The surface covered by this nanobody lies where the two ends of its target, a probable uroporphyrin-III C-methyltransferase, come together. It includes the N-terminal strand, the C-terminal helix, part of a second helix and nearby loops.

The target sequence is: MTARIKRVYEEAEASDGYRVLVDRLWPRGVSKERAEIDEWLKDVAPSPDLRTWFGHRPERFEEFAERYAAELDGSPALEHLRELVGEHDTVTLVIAAKDPEHNHGLVLLDQL

The starting nanobody is: QWQLVESGGGLVQAGGSLRLSCTASGFPGSGDLMGWYRQTAGNEREWVAFITEFGRTRYADSVKGRFTISRDNAKNTVYLQMNSLKPEDTAVYYCAAADKGVLSLFAEDYAYWGQGTPVTVSS

All structures and binding outcomes described here are computed predictions, not measurements. Numbering is sequential along each chain and follows no antibody scheme, and residues not identified as the target's belong to the binder. At the outset, CDR3 pairs with the backbone of target Met1, Ala3 and Ile5, while CDR2 gathers around target Asp110. Each design is made from the best one so far, called the working design.

In comparison to the starting nanobody, the binder carrying G101E shows a large predicted loss of affinity. Gly101 in CDR3 forms a backbone hydrogen bond with target Ile5, whereas the variant cannot be placed reliably. A long, charged side chain may fit poorly so near the strand.

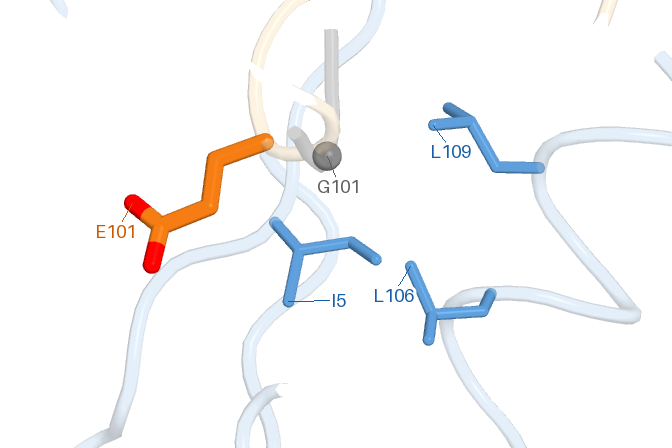
G101E is overlaid on the earlier pose, with the old residue gray, the new one orange and target Ile5, Leu106 and Leu109 blue. Throughout, dashed lines are the polar contacts of just the one model drawn; the text follows the consensus of the predictions, so the two can differ.

As a variant of the working design, L103H is predicted to be a weaker binder. Leu103 in CDR3 nestles among target Met1, Leu109 and Leu112. Histidine keeps the backbone pairing with target Ala3 but packs against only target Leu109, and a new hydrogen bond to that residue's backbone apparently cannot repay the lost hydrophobic contact.

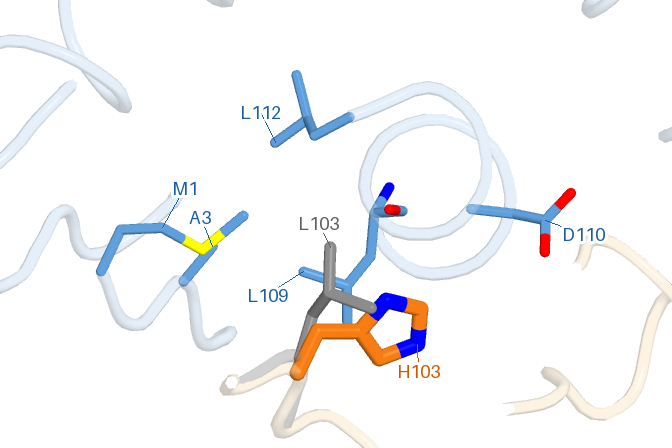
L103H is shown with target Met1, Ala3, Leu109 and Leu112.

When V102M is introduced into the working design, modelled binding is greatly weakened. Val102 in CDR3 only grazes target Ala3 and Leu109, yet methionine leaves no convincing complex. Such light contacts do not explain the loss.

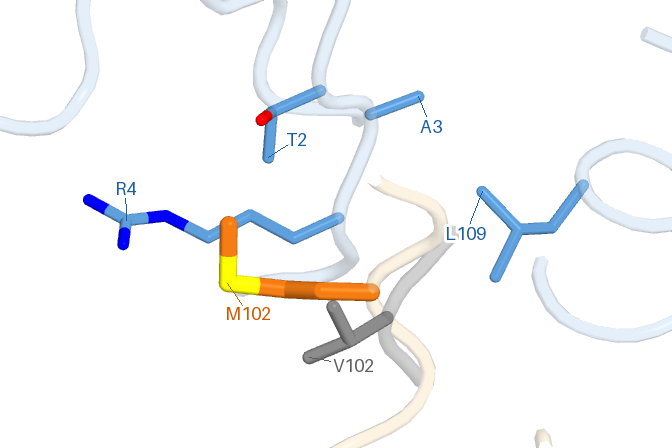
V102M is overlaid on the earlier pose beside target Ala3 and Leu109.

The prediction for R56Y is a major setback. Arg56 in CDR2 lies against target Asp110 and hydrogen-bonds to its backbone, while the tyrosine variant has no dependable placement. A flexible, positive side chain probably suits this acidic helix end better than a rigid ring.

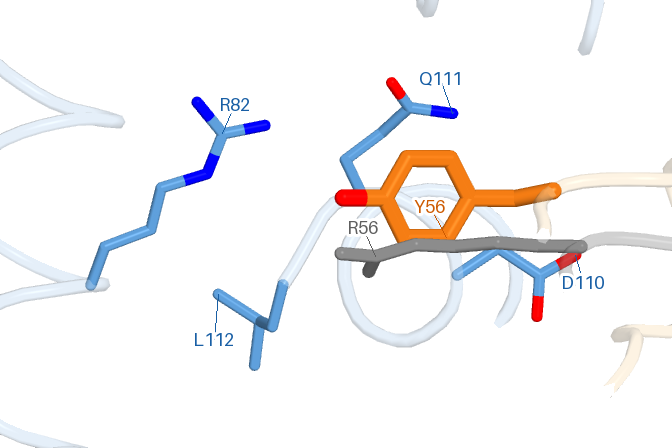
R56Y is shown with target Asp110, Gln111 and Leu112.

The E53F+K100F+S104V variant shows much poorer computed binding. It gives up the salt bridge from Lys100 in CDR3 to target Glu101 and the Ser104 hydroxyl that bonds to target Thr2, while Glu53 in CDR2 only brushes target Asp110 beforehand. No reliable complex emerges, plausibly because nonpolar groups now face polar partners.

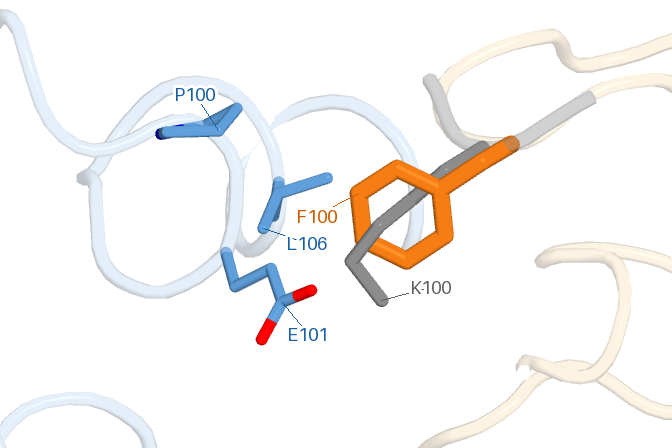
K100F is shown with target Pro100, Glu101 and Leu106.

Compared with the working design, the binder carrying R56Y+L105F+F106Y shows a steep drop in predicted affinity. Leu105 and Phe106 in CDR3 both rest on target Met1, but the variant's position is uncertain. R56Y is damaging alone, so little can be inferred about its companions.

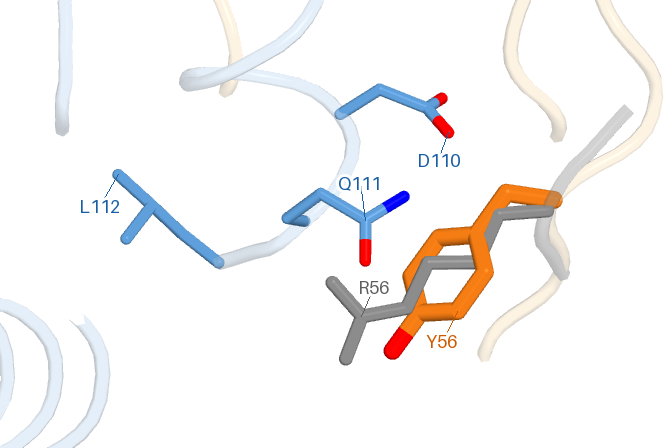
R56Y is overlaid on the earlier pose near target Asp110, Gln111 and Leu112.

As a variant, R56F+V102L+L105I is expected to be a far weaker binder. A ring again replaces the arginine at target Asp110, two aliphatic residues along the target's N-terminal segment change shape, and no trustworthy arrangement results. Losing arginine is a plausible cause, although it is not isolated.

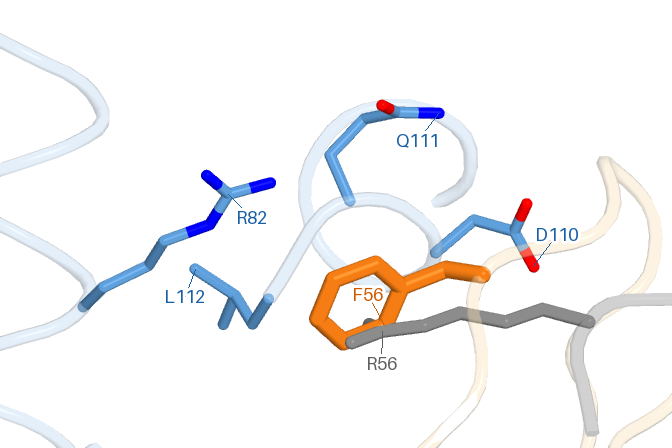
R56F is shown with target Asp110, Gln111 and Leu112.

When L103M+F106I+D109R is introduced, predicted binding is weakened. Met103 retains target Leu109 and Leu112 but loses target Met1, which Ile106 scarcely reaches. Arg109 in CDR3 exchanges the aspartate's hydrogen bond to target Thr2 for simple contact and approaches target Arg4. Thinner packing and charge repulsion may both contribute.

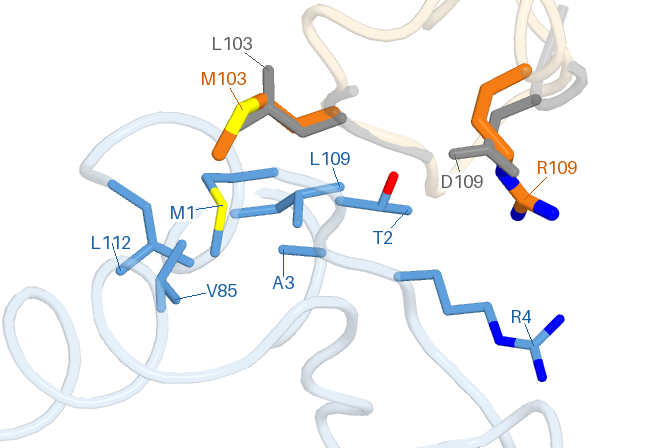
L103M+D109R is shown with target Met1, Thr2, Arg4, Leu109 and Leu112.

For G101S+F106K, the computed outcome is an improvement. Ser101 keeps the backbone bond to target Ile5 and adds packing against it. Lys106 still lies along target Met1, while gaining a hydrogen bond to target Thr2 and a salt bridge to target Asp89. Its hydrocarbon stem and charged tip seem suited to this mixed surface, though either edit could be responsible. Both enter the working design.

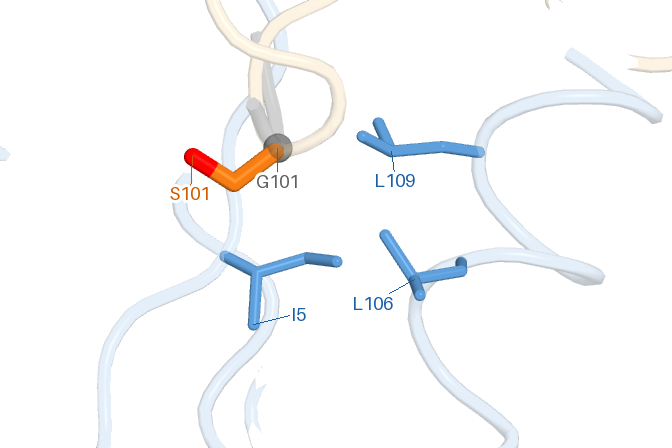
G101S is shown with target Ile5, Leu106 and Leu109.

The G29V+L105T+A111P variant shows better predicted binding. Thr105 preserves the main-chain pairing with target Met1 and adds a hydroxyl bond to that backbone, which leucine cannot supply. Lys106 also gains a bond to the backbone of target Asp89. Positions 29 in CDR1 and 111 in CDR3 make no lasting target contact before or after, so any contribution is presumably indirect. All three edits are carried forward.

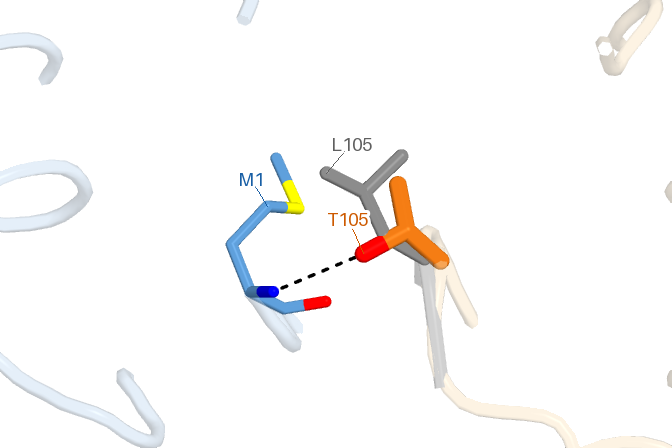
L105T is shown with target Met1.

Relative to this working design, the binder carrying K100R+L103R+T105V shows a large loss of modelled affinity. Arg100 keeps its charge but loses the salt bridge to target Glu101, and Val105 no longer bonds to target Met1. Arg103 bridges to target Asp110 while abandoning target Met1 and Leu112, seemingly a poor exchange. The Lys106 bond to the backbone of target Asp89 and a salt bridge from Asp109 to target Arg4 also disappear.

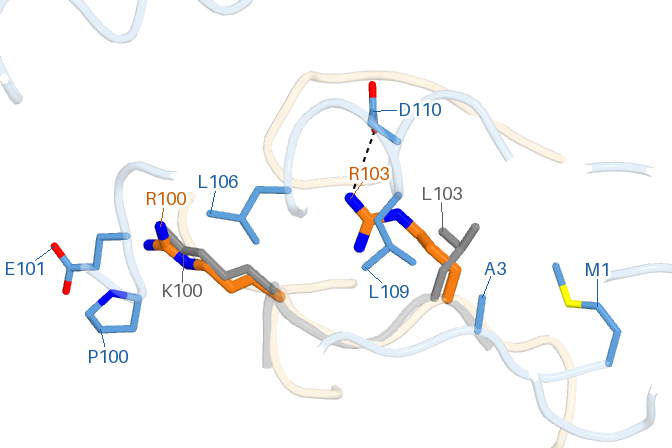
K100R+L103R is shown with target Met1, Glu101, Leu109 and Asp110.

As a variant of the working design, E53L+R56L+T105F is predicted to bind more weakly. Leu53 gains packing on target Leu106, Leu56 stays against target Asp110, and Phe105 rests on target Met1 without the hydroxyl bond. Elsewhere, Leu103 loses target Leu112, and the same Lys106 and Asp109 links break. Added hydrophobic surface appears not to compensate.

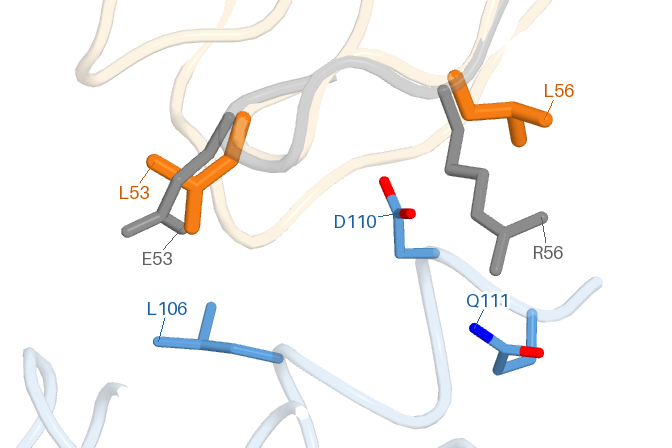
E53L+R56L is shown with target Leu106, Asp110 and Gln111.

When S104N+D109A is introduced, computed binding is sharply weakened. Ser104 hydrogen-bonds to target Thr2 and the backbone of target Met1, while Asp109 engages target Thr2 and Arg4. The variant cannot be positioned with confidence, suggesting that this polar network helps seat CDR3.

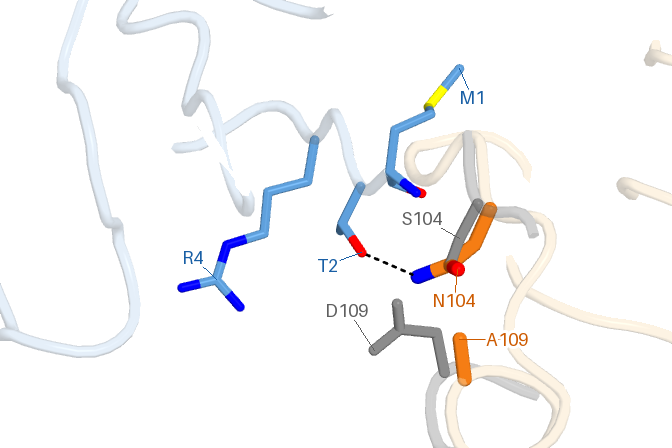
S104N+D109A is shown with target Met1, Thr2 and Arg4.

The prediction for E53I is an improvement. Glu53 only skims target Leu106, and isoleucine makes no persistent contact. Lys100 gains packing against target Glu101, while Asp109 loses its bridge to target Arg4. These contacts do not clearly explain the gain, although removing a negative charge near target Asp110 may help. The edit joins the working design.

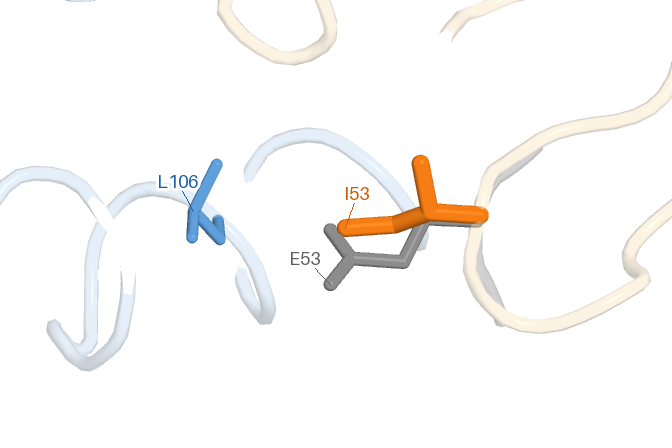
E53I is shown with target Leu106.

The V102Y variant shows essentially unchanged predicted binding. Where valine makes only glancing contacts, tyrosine lies against target Thr2 and Arg4 and hydrogen-bonds to the latter. Extra contacts therefore need not bring a benefit, and size alone cannot explain the methionine result. The working design keeps valine.

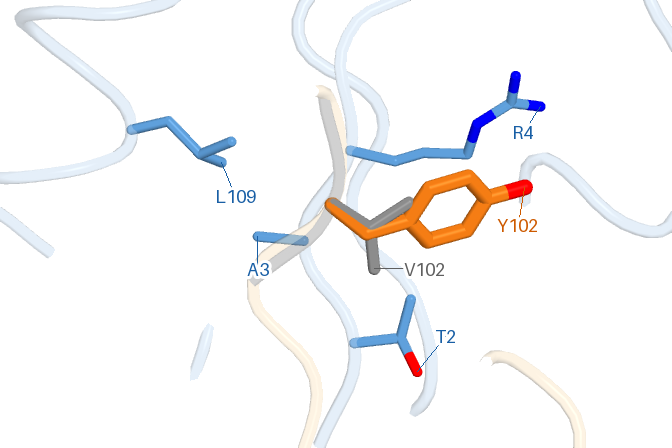
V102Y is shown with target Thr2, Ala3, Arg4 and Leu109.

In comparison to the working design, the binder carrying F54L+R56D+K100Q shows a large predicted loss of affinity. Phe54 in CDR2 spans target Phe61, Ala65, Leu106, Val107 and Asp110, whereas the smaller leucine reaches only the last two. Asp56 puts negative charge beside target Asp110, and Gln100 trades its predecessor's salt bridge for a bond to the backbone of target Pro100. Each change could be costly.

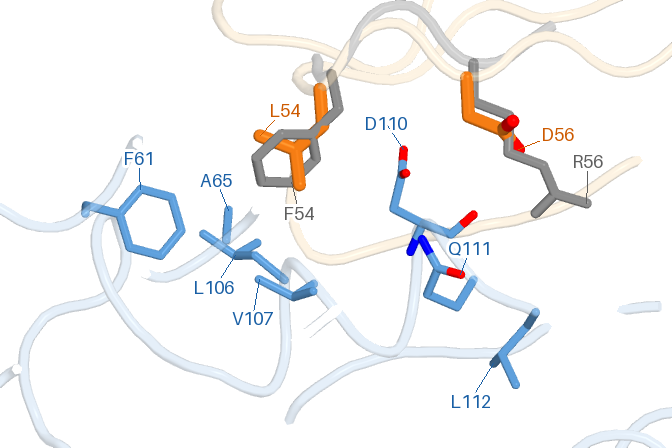
F54L+R56D is shown with target Phe61, Ala65, Val107 and Asp110.

As a variant, L103V+S104F is modelled as a much weaker binder. The shorter Val103 holds target Leu109 but misses target Leu112. Phe104 touches target Thr2 without serine's hydrogen bonds, and Lys106 loses its bond to the backbone of target Asp89. Both reach and polarity probably matter here.

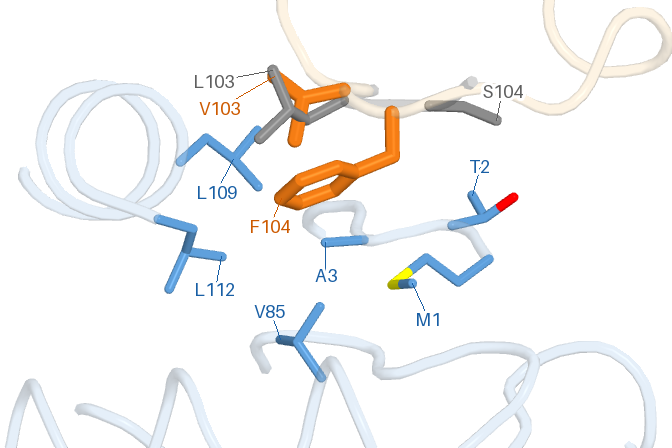
L103V+S104F is shown with target Met1, Thr2, Leu109 and Leu112.

When S104M+K106H is introduced, predicted binding is severely weakened. Met104 likewise contacts target Thr2 without hydrogen bonding, and Asp109 loses its own bond to that residue. His106 packs against target Met1 and bonds to its backbone but releases target Asp89, as might be expected of a shorter, largely neutral side chain.

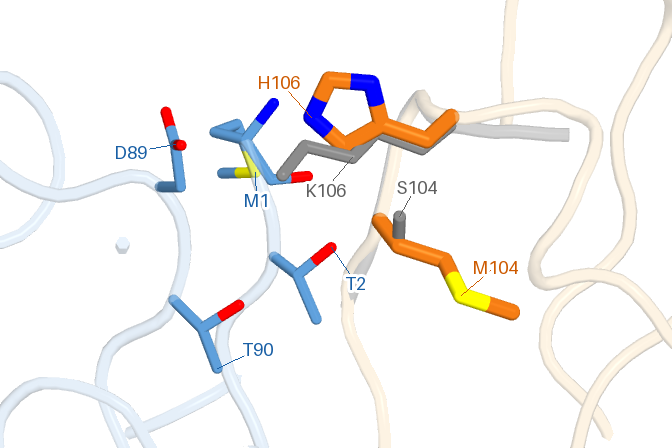
S104M+K106H is shown with target Met1, Thr2 and Asp89.

For R58Y+K100A+S104E, the computed outcome is a major setback. The edits replace Arg58 in CDR2, which bonds to the backbone of target Leu112, along with the partners of target Glu101 and Thr2. No credible complex remains, and the loss cannot be assigned to one edit.

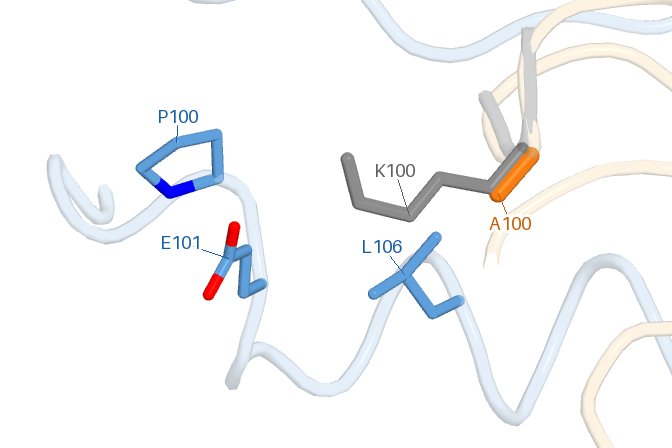
K100A is shown with target Pro100, Glu101 and Leu106.

The best design overall carries G29V+E53I+G101S+L105T+F106K+A111P. It is predicted to bind far better than the starting nanobody, with a confidently modelled interface.

Its sequence is: QWQLVESGGGLVQAGGSLRLSCTASGFPVSGDLMGWYRQTAGNEREWVAFITIFGRTRYADSVKGRFTISRDNAKNTVYLQMNSLKPEDTAVYYCAAADKSVLSTKAEDYPYWGQGTPVTVSS

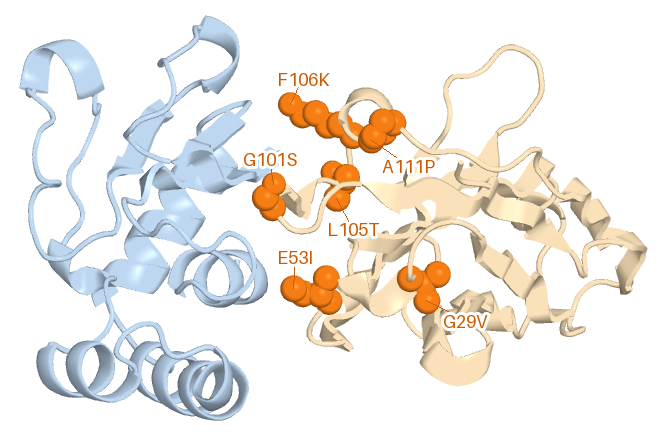
The whole final complex is shown with the target pale blue, the binder pale orange and the side chains that differ from the start as orange spheres.

Against this target, the predictions favor a CDR3 that pairs with the N-terminal backbone, with a small residue at position 101 and leucine at 103 to cover target Leu109 and Leu112. Hydroxyl side chains at 104 and 105, together with Asp109, supply hydrogen bonds to target Met1 and Thr2, while lysines at 100 and 106 reach target Glu101 and Asp89. In CDR2, they favor Phe54 across the helices, Thr52 and Arg56 at target Asp110, Arg58 at the target's C-terminus, and isoleucine over glutamate at 53. Several of these preferences rest on combined edits, and that for Thr52 on contacts alone. Single edits argue against glutamate at 101, methionine at 102, histidine at 103 and tyrosine at 56. Less directly, the predictions discourage replacing Ser104 or Lys100, shrinking Phe54 or Leu103, and placing like charges beside target Arg4 or Asp110.